The surface this binder covers on its target, a DUF1566 domain-containing protein, is a helical stretch bordered by loop and strand residues. The binder is a miniprotein of 66 residues that meets it with two helices. All structures and outcomes here are computed rather than measured, with each effect judged by how a predicted interface is rated.

Target sequence: MYNKLLSALFVVVSLGSANNLALADDAQLPANCPAPAAPTETTEPTLASQGMWKDPNTQLIWSRCALGQEWAGDVCTGEPVKLSWKDAKDEVSKVKYAGKYGWRLPTLYELKALKLREMSNPAKACNAPWFFKSTEGYGWNWSSTPYSYFGGSLAWGVDLDSDKWDSLDKSRELRTFLVRRD

Starting binder: NKMISRLIQYLKQQIYQLINEIAADDIAAAQAHGAHSDEDDAERKAKEEELMFLFQMLDKAERMQQ

Predicted starting complex, target first:
């Protein structure tokens, strides 16, 4: 059944018993983040409520979920799809996410720019895409940026857990996130 | 430490400026509807190479700061 109420109940119960028991699951969450506003019957959906985030530095709109996952109101559910570089570009260009088409892979520099944000600033950390929060991590993700030197067999990927980046064989199957403009 | 911190901040500012410049170029190209030239492609590649260099310098500077 629903476990969201159990998470709230754990917070209430732990006020008097053990603060440390909840830290394993919540250690990666920025403190005191407001929940994304839920849509009402009379209010248009926000980007956050639809599983999207607009980066104020680049004006890009990011998916909060990786390709293959679905936004479930406050979390991404399902397994990310892992695809070769070509298949990832093709699939993202066709995907309907958050009721929208027109998605693409982020470039290498768009992915790396996510780490330029001051994640210790609560206002900025709470606005970051929550897709960086996962008990399993995020792993390597494709960018749309090819490796510009000889061979043509490599493209840039980013390991979102370690913030490492490297030119990888295009045949590797990686997950990806989605970007678009309005 | 202060010098490295200032270098890191400068590099971040340069990175954002260049990312936003590329975004403006992309918007202008989309509005021109396929008015894409070899000179535009070479300029874009040069900007992306500069971005990669700036990110490499930032990575080195951050490693020096611990």

In the binder's first helix, Lys12, Ile15 and Tyr16 gather around target Leu116, Ile19 lies against target Tyr109, and Tyr16 and Asn20 reach target Asn57. In its second helix, Glu48, Leu51 and Phe55 also meet target Tyr109, Phe55 extends to target Lys112 and Ala113, and Met52 rests on target Trp156. Each trial mutates the best design so far.

Problem: What does K12E/I19M do to the starting binder?

Solution: It ranks far worse and is dropped. Lys12 and Ile19 touch target Leu116 and Tyr109 respectively, but the variant cannot be placed reliably on the target. The charge reversal, the loss of a branched side chain, or both could be responsible.

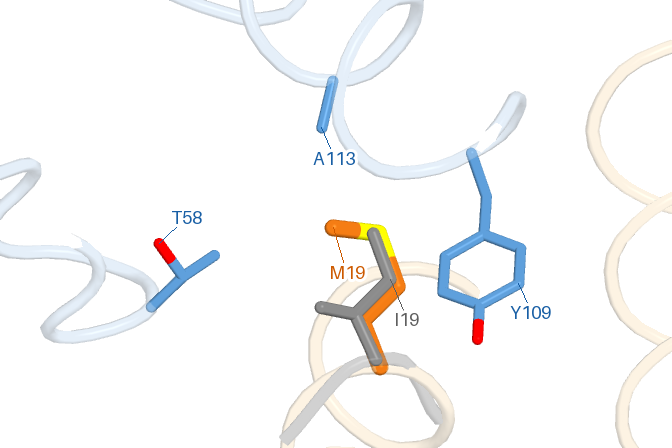
I19M laid onto the earlier pose, with the old side chain gray, the new one orange, and target Thr58, Tyr109 and Ala113 blue. In every panel, a dashed line is a polar contact in that particular model; the discussion ignores those that don't recur across predictions.

Problem: How does L51W, in the second helix, fare?

Solution: The mutation is predicted to be harmful, so leucine stays. Leu51 sits against target Tyr109, and with tryptophan the binder's position becomes uncertain. The double ring may be too bulky for this spot.

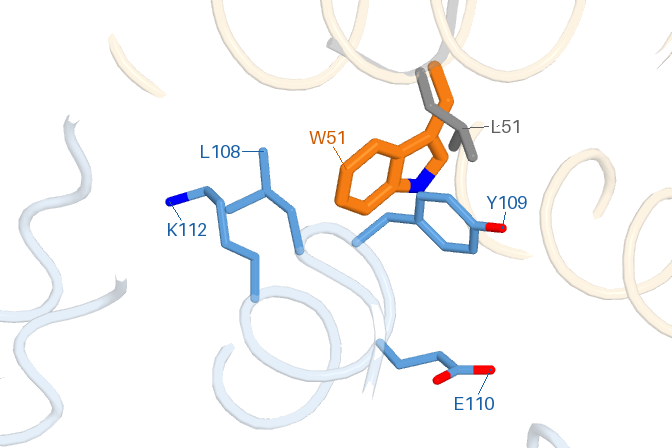
L51W laid onto the earlier pose, near target Tyr109, Glu110 and Lys112.

Problem: What follows from Y16F/M52F, one mutation in each helix?

Solution: The pair ranks far better and becomes the best design so far. Tyr16 touches target Asn57 and Leu116 and hydrogen-bonds to the backbone of target Ala113, whereas Phe16, lacking the hydroxyl, lies against target Leu116 and Arg117. Phe52 keeps methionine's contact with target Trp156 and adds Trp165, plausibly because a flat ring fits well among tryptophans.

Elsewhere, binder Ile19 gains target Ala113 and binder Ala23 meets target Thr58, while binder Asn20 loses its hydrogen bond to the target Asn57 backbone and binder Asp26 nears the like charge of target Glu110. Neither mutation can be credited alone.

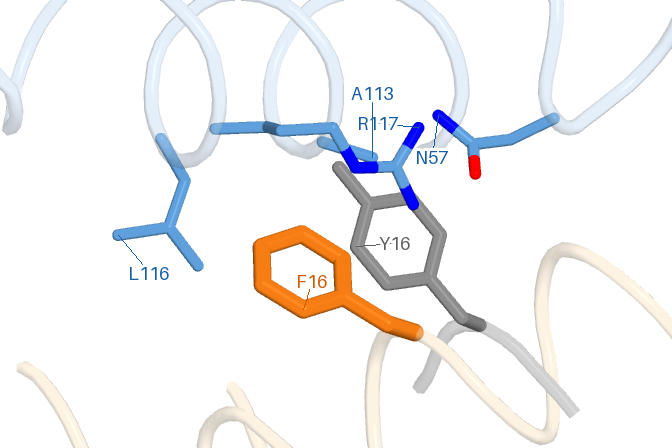
Y16F beside target Asn57, Ala113, Leu116 and Arg117.

Problem: How does the second helix take L51E/F55W?

Solution: The pair is predicted to destabilize the complex greatly and is set aside. Leu51 and Phe55 share target Tyr109, and Phe55 also meets target Lys112 and Trp165. No dependable arrangement emerges for the variant, perhaps because a charge enters a nonpolar cluster or a larger ring crowds it.

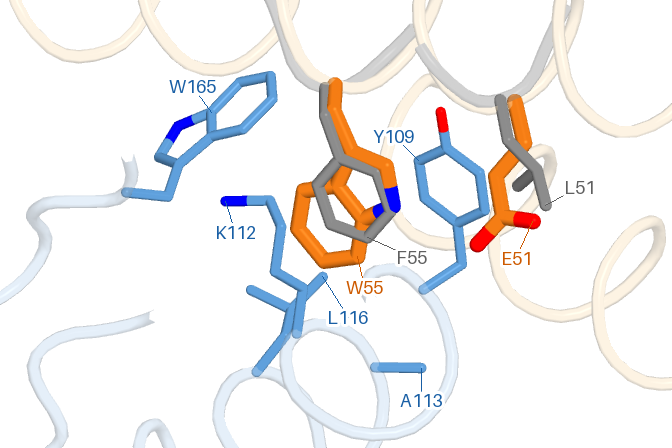
L51E/F55W overlaid on the earlier pose, with target Tyr109, Lys112 and Trp165.

Problem: What is the effect of L51T?

Solution: It ranks far worse, and Leu51 is retained. Leucine's contact with target Tyr109 gives way to an unsettled pose. Threonine is shorter and more polar, and since tryptophan also loses, the site seems to suit a nonpolar side chain of medium size.

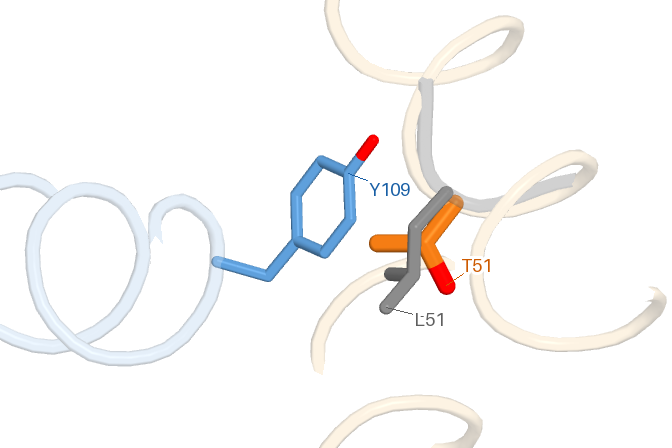
L51T overlaid on the earlier pose, next to target Tyr109.

Problem: Where does K12F, in the first helix, rank?

Solution: Far worse, so it is discarded. Lys12 leans on target Leu116, and although phenylalanine is more hydrophobic, the variant finds no clear placement. Lysine may offer a flexible hydrocarbon stem with a water-friendly tip, which a rigid ring cannot imitate.

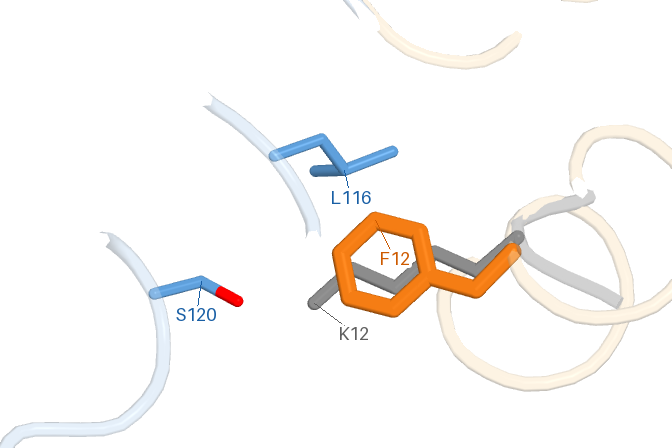
K12F on the earlier pose, near target Leu116 and Ser120.

Problem: What happens with D25A, further along that helix?

Solution: It is predicted to be helpful and joins the best design so far. Neither Asp25 nor Ala25 holds a contact with the target, so contacts do not explain the gain. Alanine's greater tendency to form helices is one possible reason.

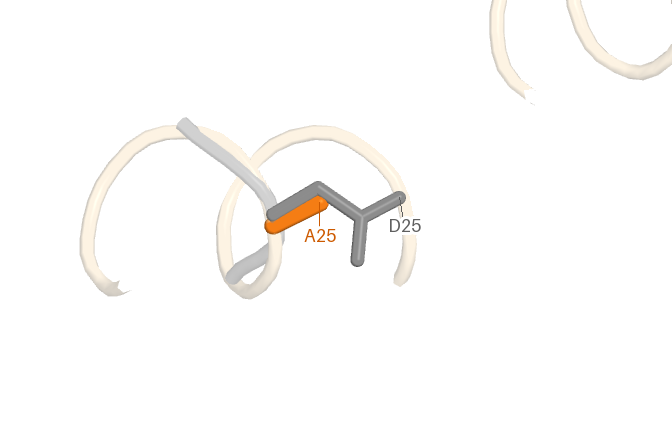
D25A, with no target residue close enough to be drawn.

Problem: Does Q56K, in the second helix, alter the ranking?

Solution: The ranking stays about the same, and the variant is not adopted. Lys56 lies against target Trp165 as Gln56 does, although the pose shifts. Either long side chain can apparently rest on that ring.

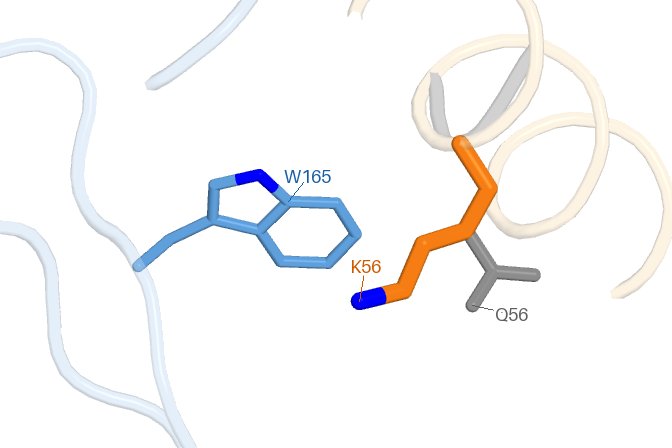
Q56K beside target Trp165, with the old binder laid onto the new pose.

Problem: What comes of I19F/I27E, both in the first helix?

Solution: The pair is predicted to be very harmful and is dropped. Ile19 fits against target Tyr109 and Ala113, and Ile27 against target Gln59 and Arg181. A glutamate might in principle pair with that arginine, but the variant has no trustworthy pose. Crowding at 19 or lost nonpolar contact at 27 could be the cause.

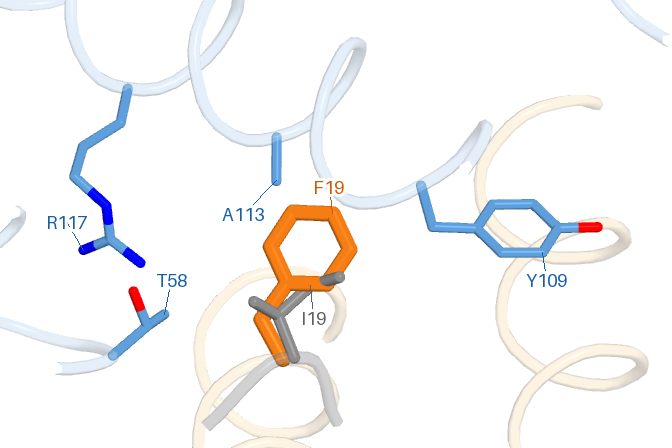
I19F on the earlier pose, among target Thr58, Tyr109, Ala113 and Arg117.

Problem: How does F55Q compare with the best design so far?

Solution: It ranks far worse, so Phe55 remains. The ring spans target Tyr109, Lys112 and Trp165, whereas glutamine leaves the docking uncertain. A polar amide probably cannot replace that broad nonpolar face.

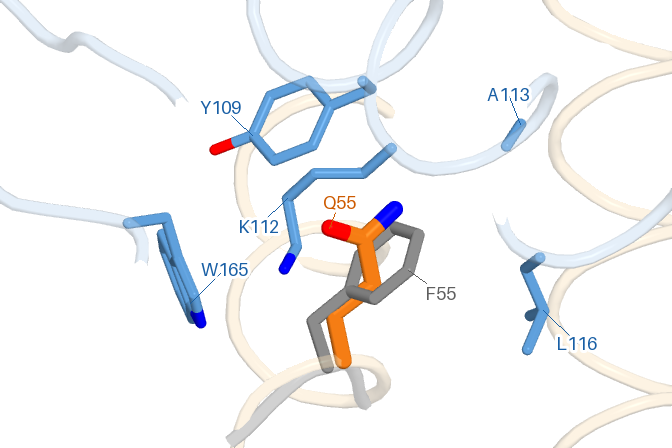
F55Q on the earlier pose, with target Tyr109, Lys112 and Trp165.

Problem: And F52G/F55N?

Solution: These mutations are predicted to destabilize the complex severely, and neither is kept. Both phenylalanines touch target Tyr109 and Trp165, with Phe52 also on target Trp156 and Phe55 on target Lys112. Without them no reliable complex is modelled, likely because so much packing is removed. Glycine may also loosen the helix.

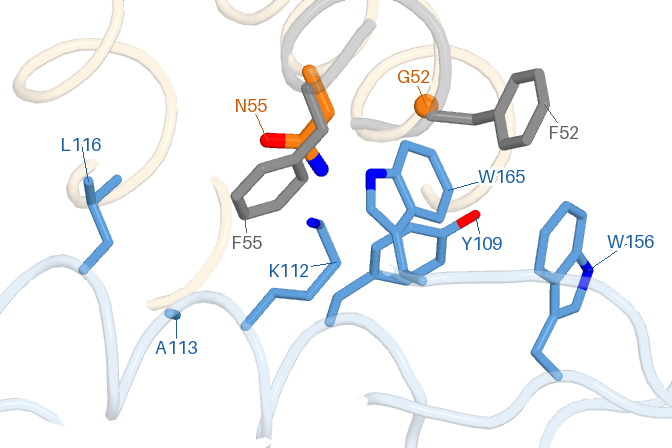
F52G/F55N on the earlier pose, facing target Tyr109, Lys112, Trp156 and Trp165.

Problem: What does F16E/I27F do in the first helix?

Solution: It ranks far worse and is left behind. Phe16 covers target Leu116 and Arg117, and Ile27 meets target Gln59 and Arg181, but the variant's contacts cannot be assigned. Glutamate may suit the leucine poorly, or a ring may not fit at 27.

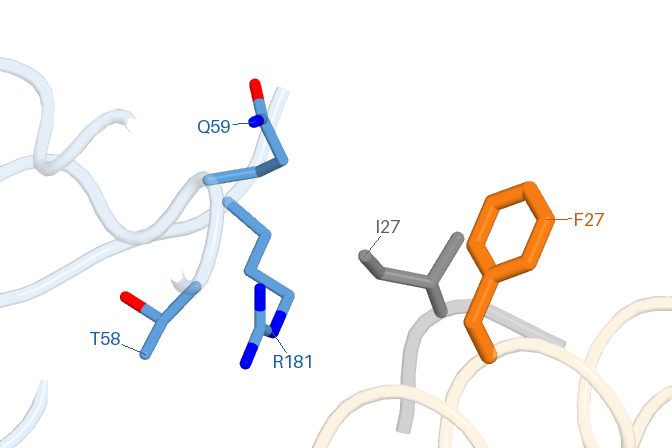
I27F on the earlier pose, near target Thr58, Gln59 and Arg181.

Problem: How does the design respond to A30Q?

Solution: The mutation is predicted to be harmless but brings no gain, so alanine stays. Ala30, in the first helix, has no lasting target contact, while Gln30 hydrogen-bonds to the backbone of target Asp182. Such a bond at the rim may be worth little more than one to water.

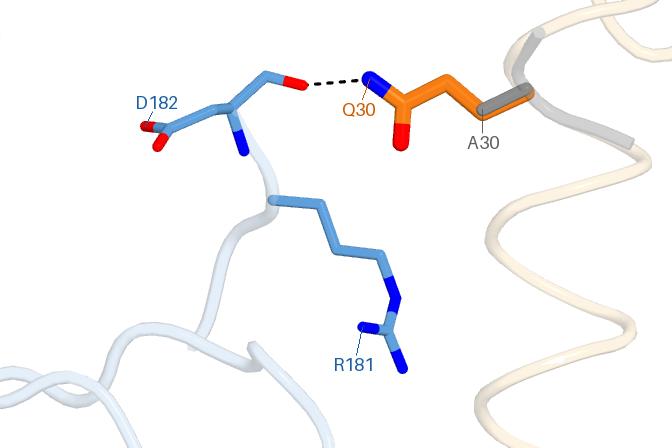
A30Q near target Arg181 and Asp182, with the old binder laid onto the new pose.

Problem: What is the result of I27W/F55Y?

Solution: The variant ranks far worse and is rejected. Ile27 adjoins target Gln59 and Arg181, and Phe55 target Tyr109, Lys112 and Trp165, but after mutation the binder's placement is in doubt. Extra bulk at 27 or a buried hydroxyl at 55 might account for this.

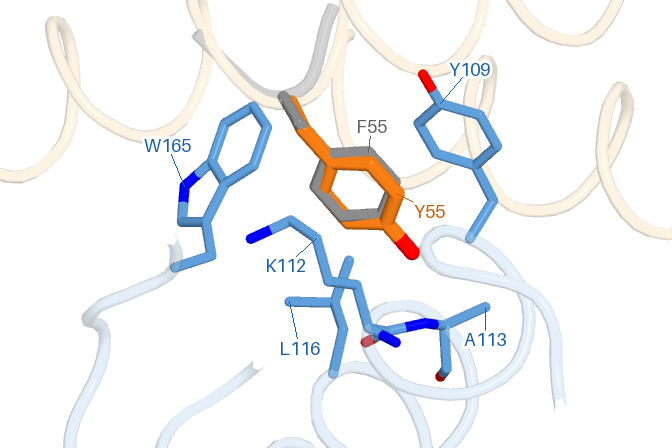
F55Y on the earlier pose, among target Tyr109, Lys112 and Trp165.

Problem: How does F16M/E48K turn out?

Solution: It is predicted to be very harmful, and both residues stay as they were. Phe16 rests on target Leu116 and Arg117, while Glu48 lies against target Tyr109 and makes a backbone hydrogen bond to it. The variant has no well-defined pose, and the loss of the ring cannot be separated from the charge reversal.

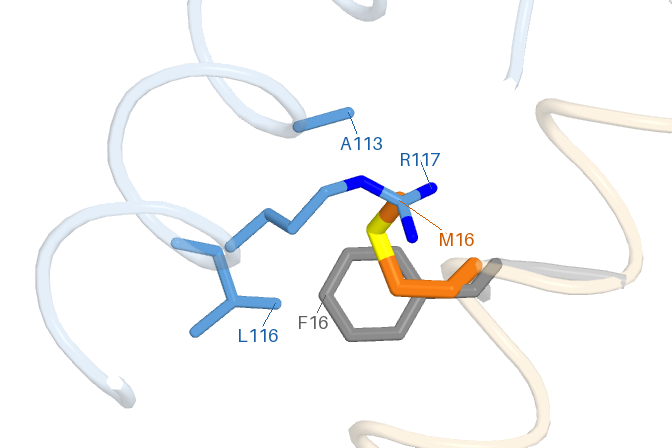
F16M on the earlier pose, beside target Ala113, Leu116 and Arg117.

Problem: What about N20D/Q56K?

Solution: The pair is predicted to stabilize the complex and becomes the best design so far. Asn20 only grazes target Asn57, Thr58 and Arg117, whereas the negative Asp20 forms a salt bridge with that arginine. Lys56 keeps the contact with target Trp165. Since Q56K alone makes little difference to the same design, the gain probably comes from N20D, though the two could cooperate.

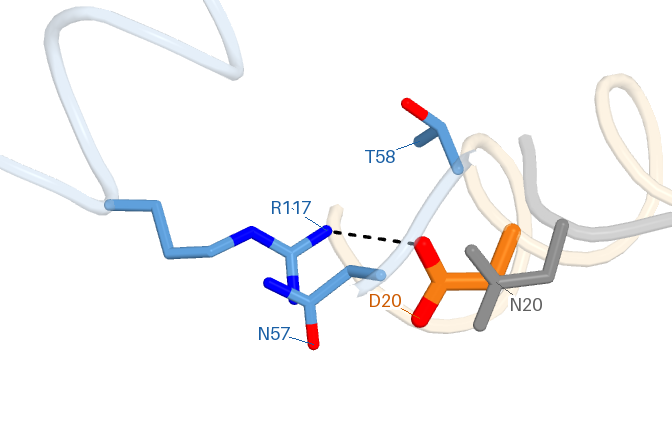
N20D with target Asn57, Thr58 and Arg117.

Problem: What effect does E62K have in the second helix?

Solution: It ranks about level and is not carried forward. Glu62 sits near the like charge of target Asp163. Lysine removes that pairing, but the pose shifts and Lys62 merely brushes target Leu116 and Asp163, which suggests that the charge here matters little.

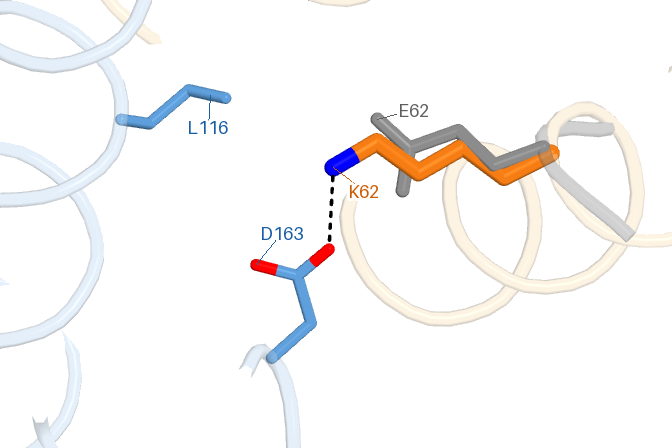
E62K near target Leu116 and Asp163, with the old binder laid onto the new pose.

Problem: How does Q17S, in the first helix, fare?

Solution: The prediction is essentially unchanged, and Gln17 stays. Neither glutamine nor serine engages the target consistently, which fits the lack of effect.

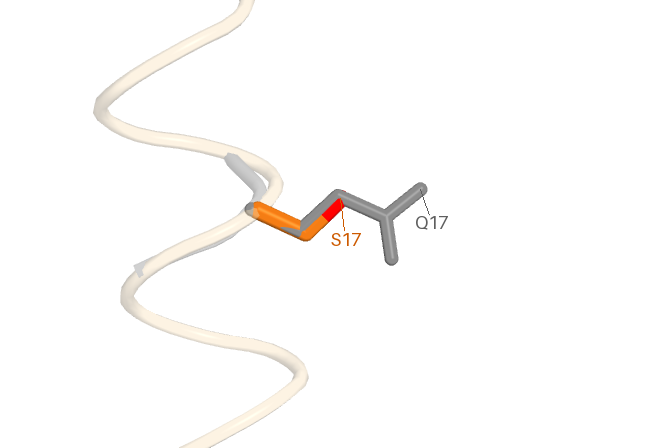
Q17S, with no target residue near enough to be drawn.

The best design overall carries Y16F/N20D/D25A/M52F/Q56K. It ranks far better than the start, and its interface is predicted with confidence.

Final binder: NKMISRLIQYLKQQIFQLIDEIAAADIAAAQAHGAHSDEDDAERKAKEEELFFLFKMLDKAERMQQ

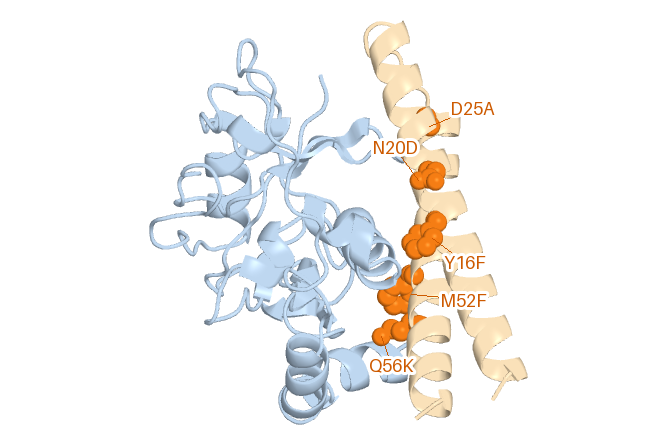
The whole final complex, with the target pale blue, the binder pale orange, and side chains that differ from the start as orange spheres.

Against this target, the predictions favor a closely fitted nonpolar core. Binder Phe52 and Phe55 together cover target Tyr109, Trp156 and Trp165, while the aliphatic Ile19 and Leu51 join Glu48 around that tyrosine. Binder Phe16 spans target Leu116 and Arg117, and binder Lys12, Ile15 and Leu58 complete the packing around that leucine. Single mutations support lysine at 12, leucine at 51 and phenylalanine at 55. The case for Phe16, Ile19, Glu48 and Phe52, and for Ile27 against target Gln59 and Arg181, rests on paired mutations.

Around the core, the predictions favor aspartate at binder position 20, facing target Arg117, and alanine at 25. Positions 17, 30, 56 and 62 tolerate the alternatives tried, and a new hydrogen bond or a removed like charge at the rim need not improve the ranking. The changes they most clearly disfavor are phenylalanine at 12, a bulky or small polar side chain at 51, and a polar amide in place of the ring at 55.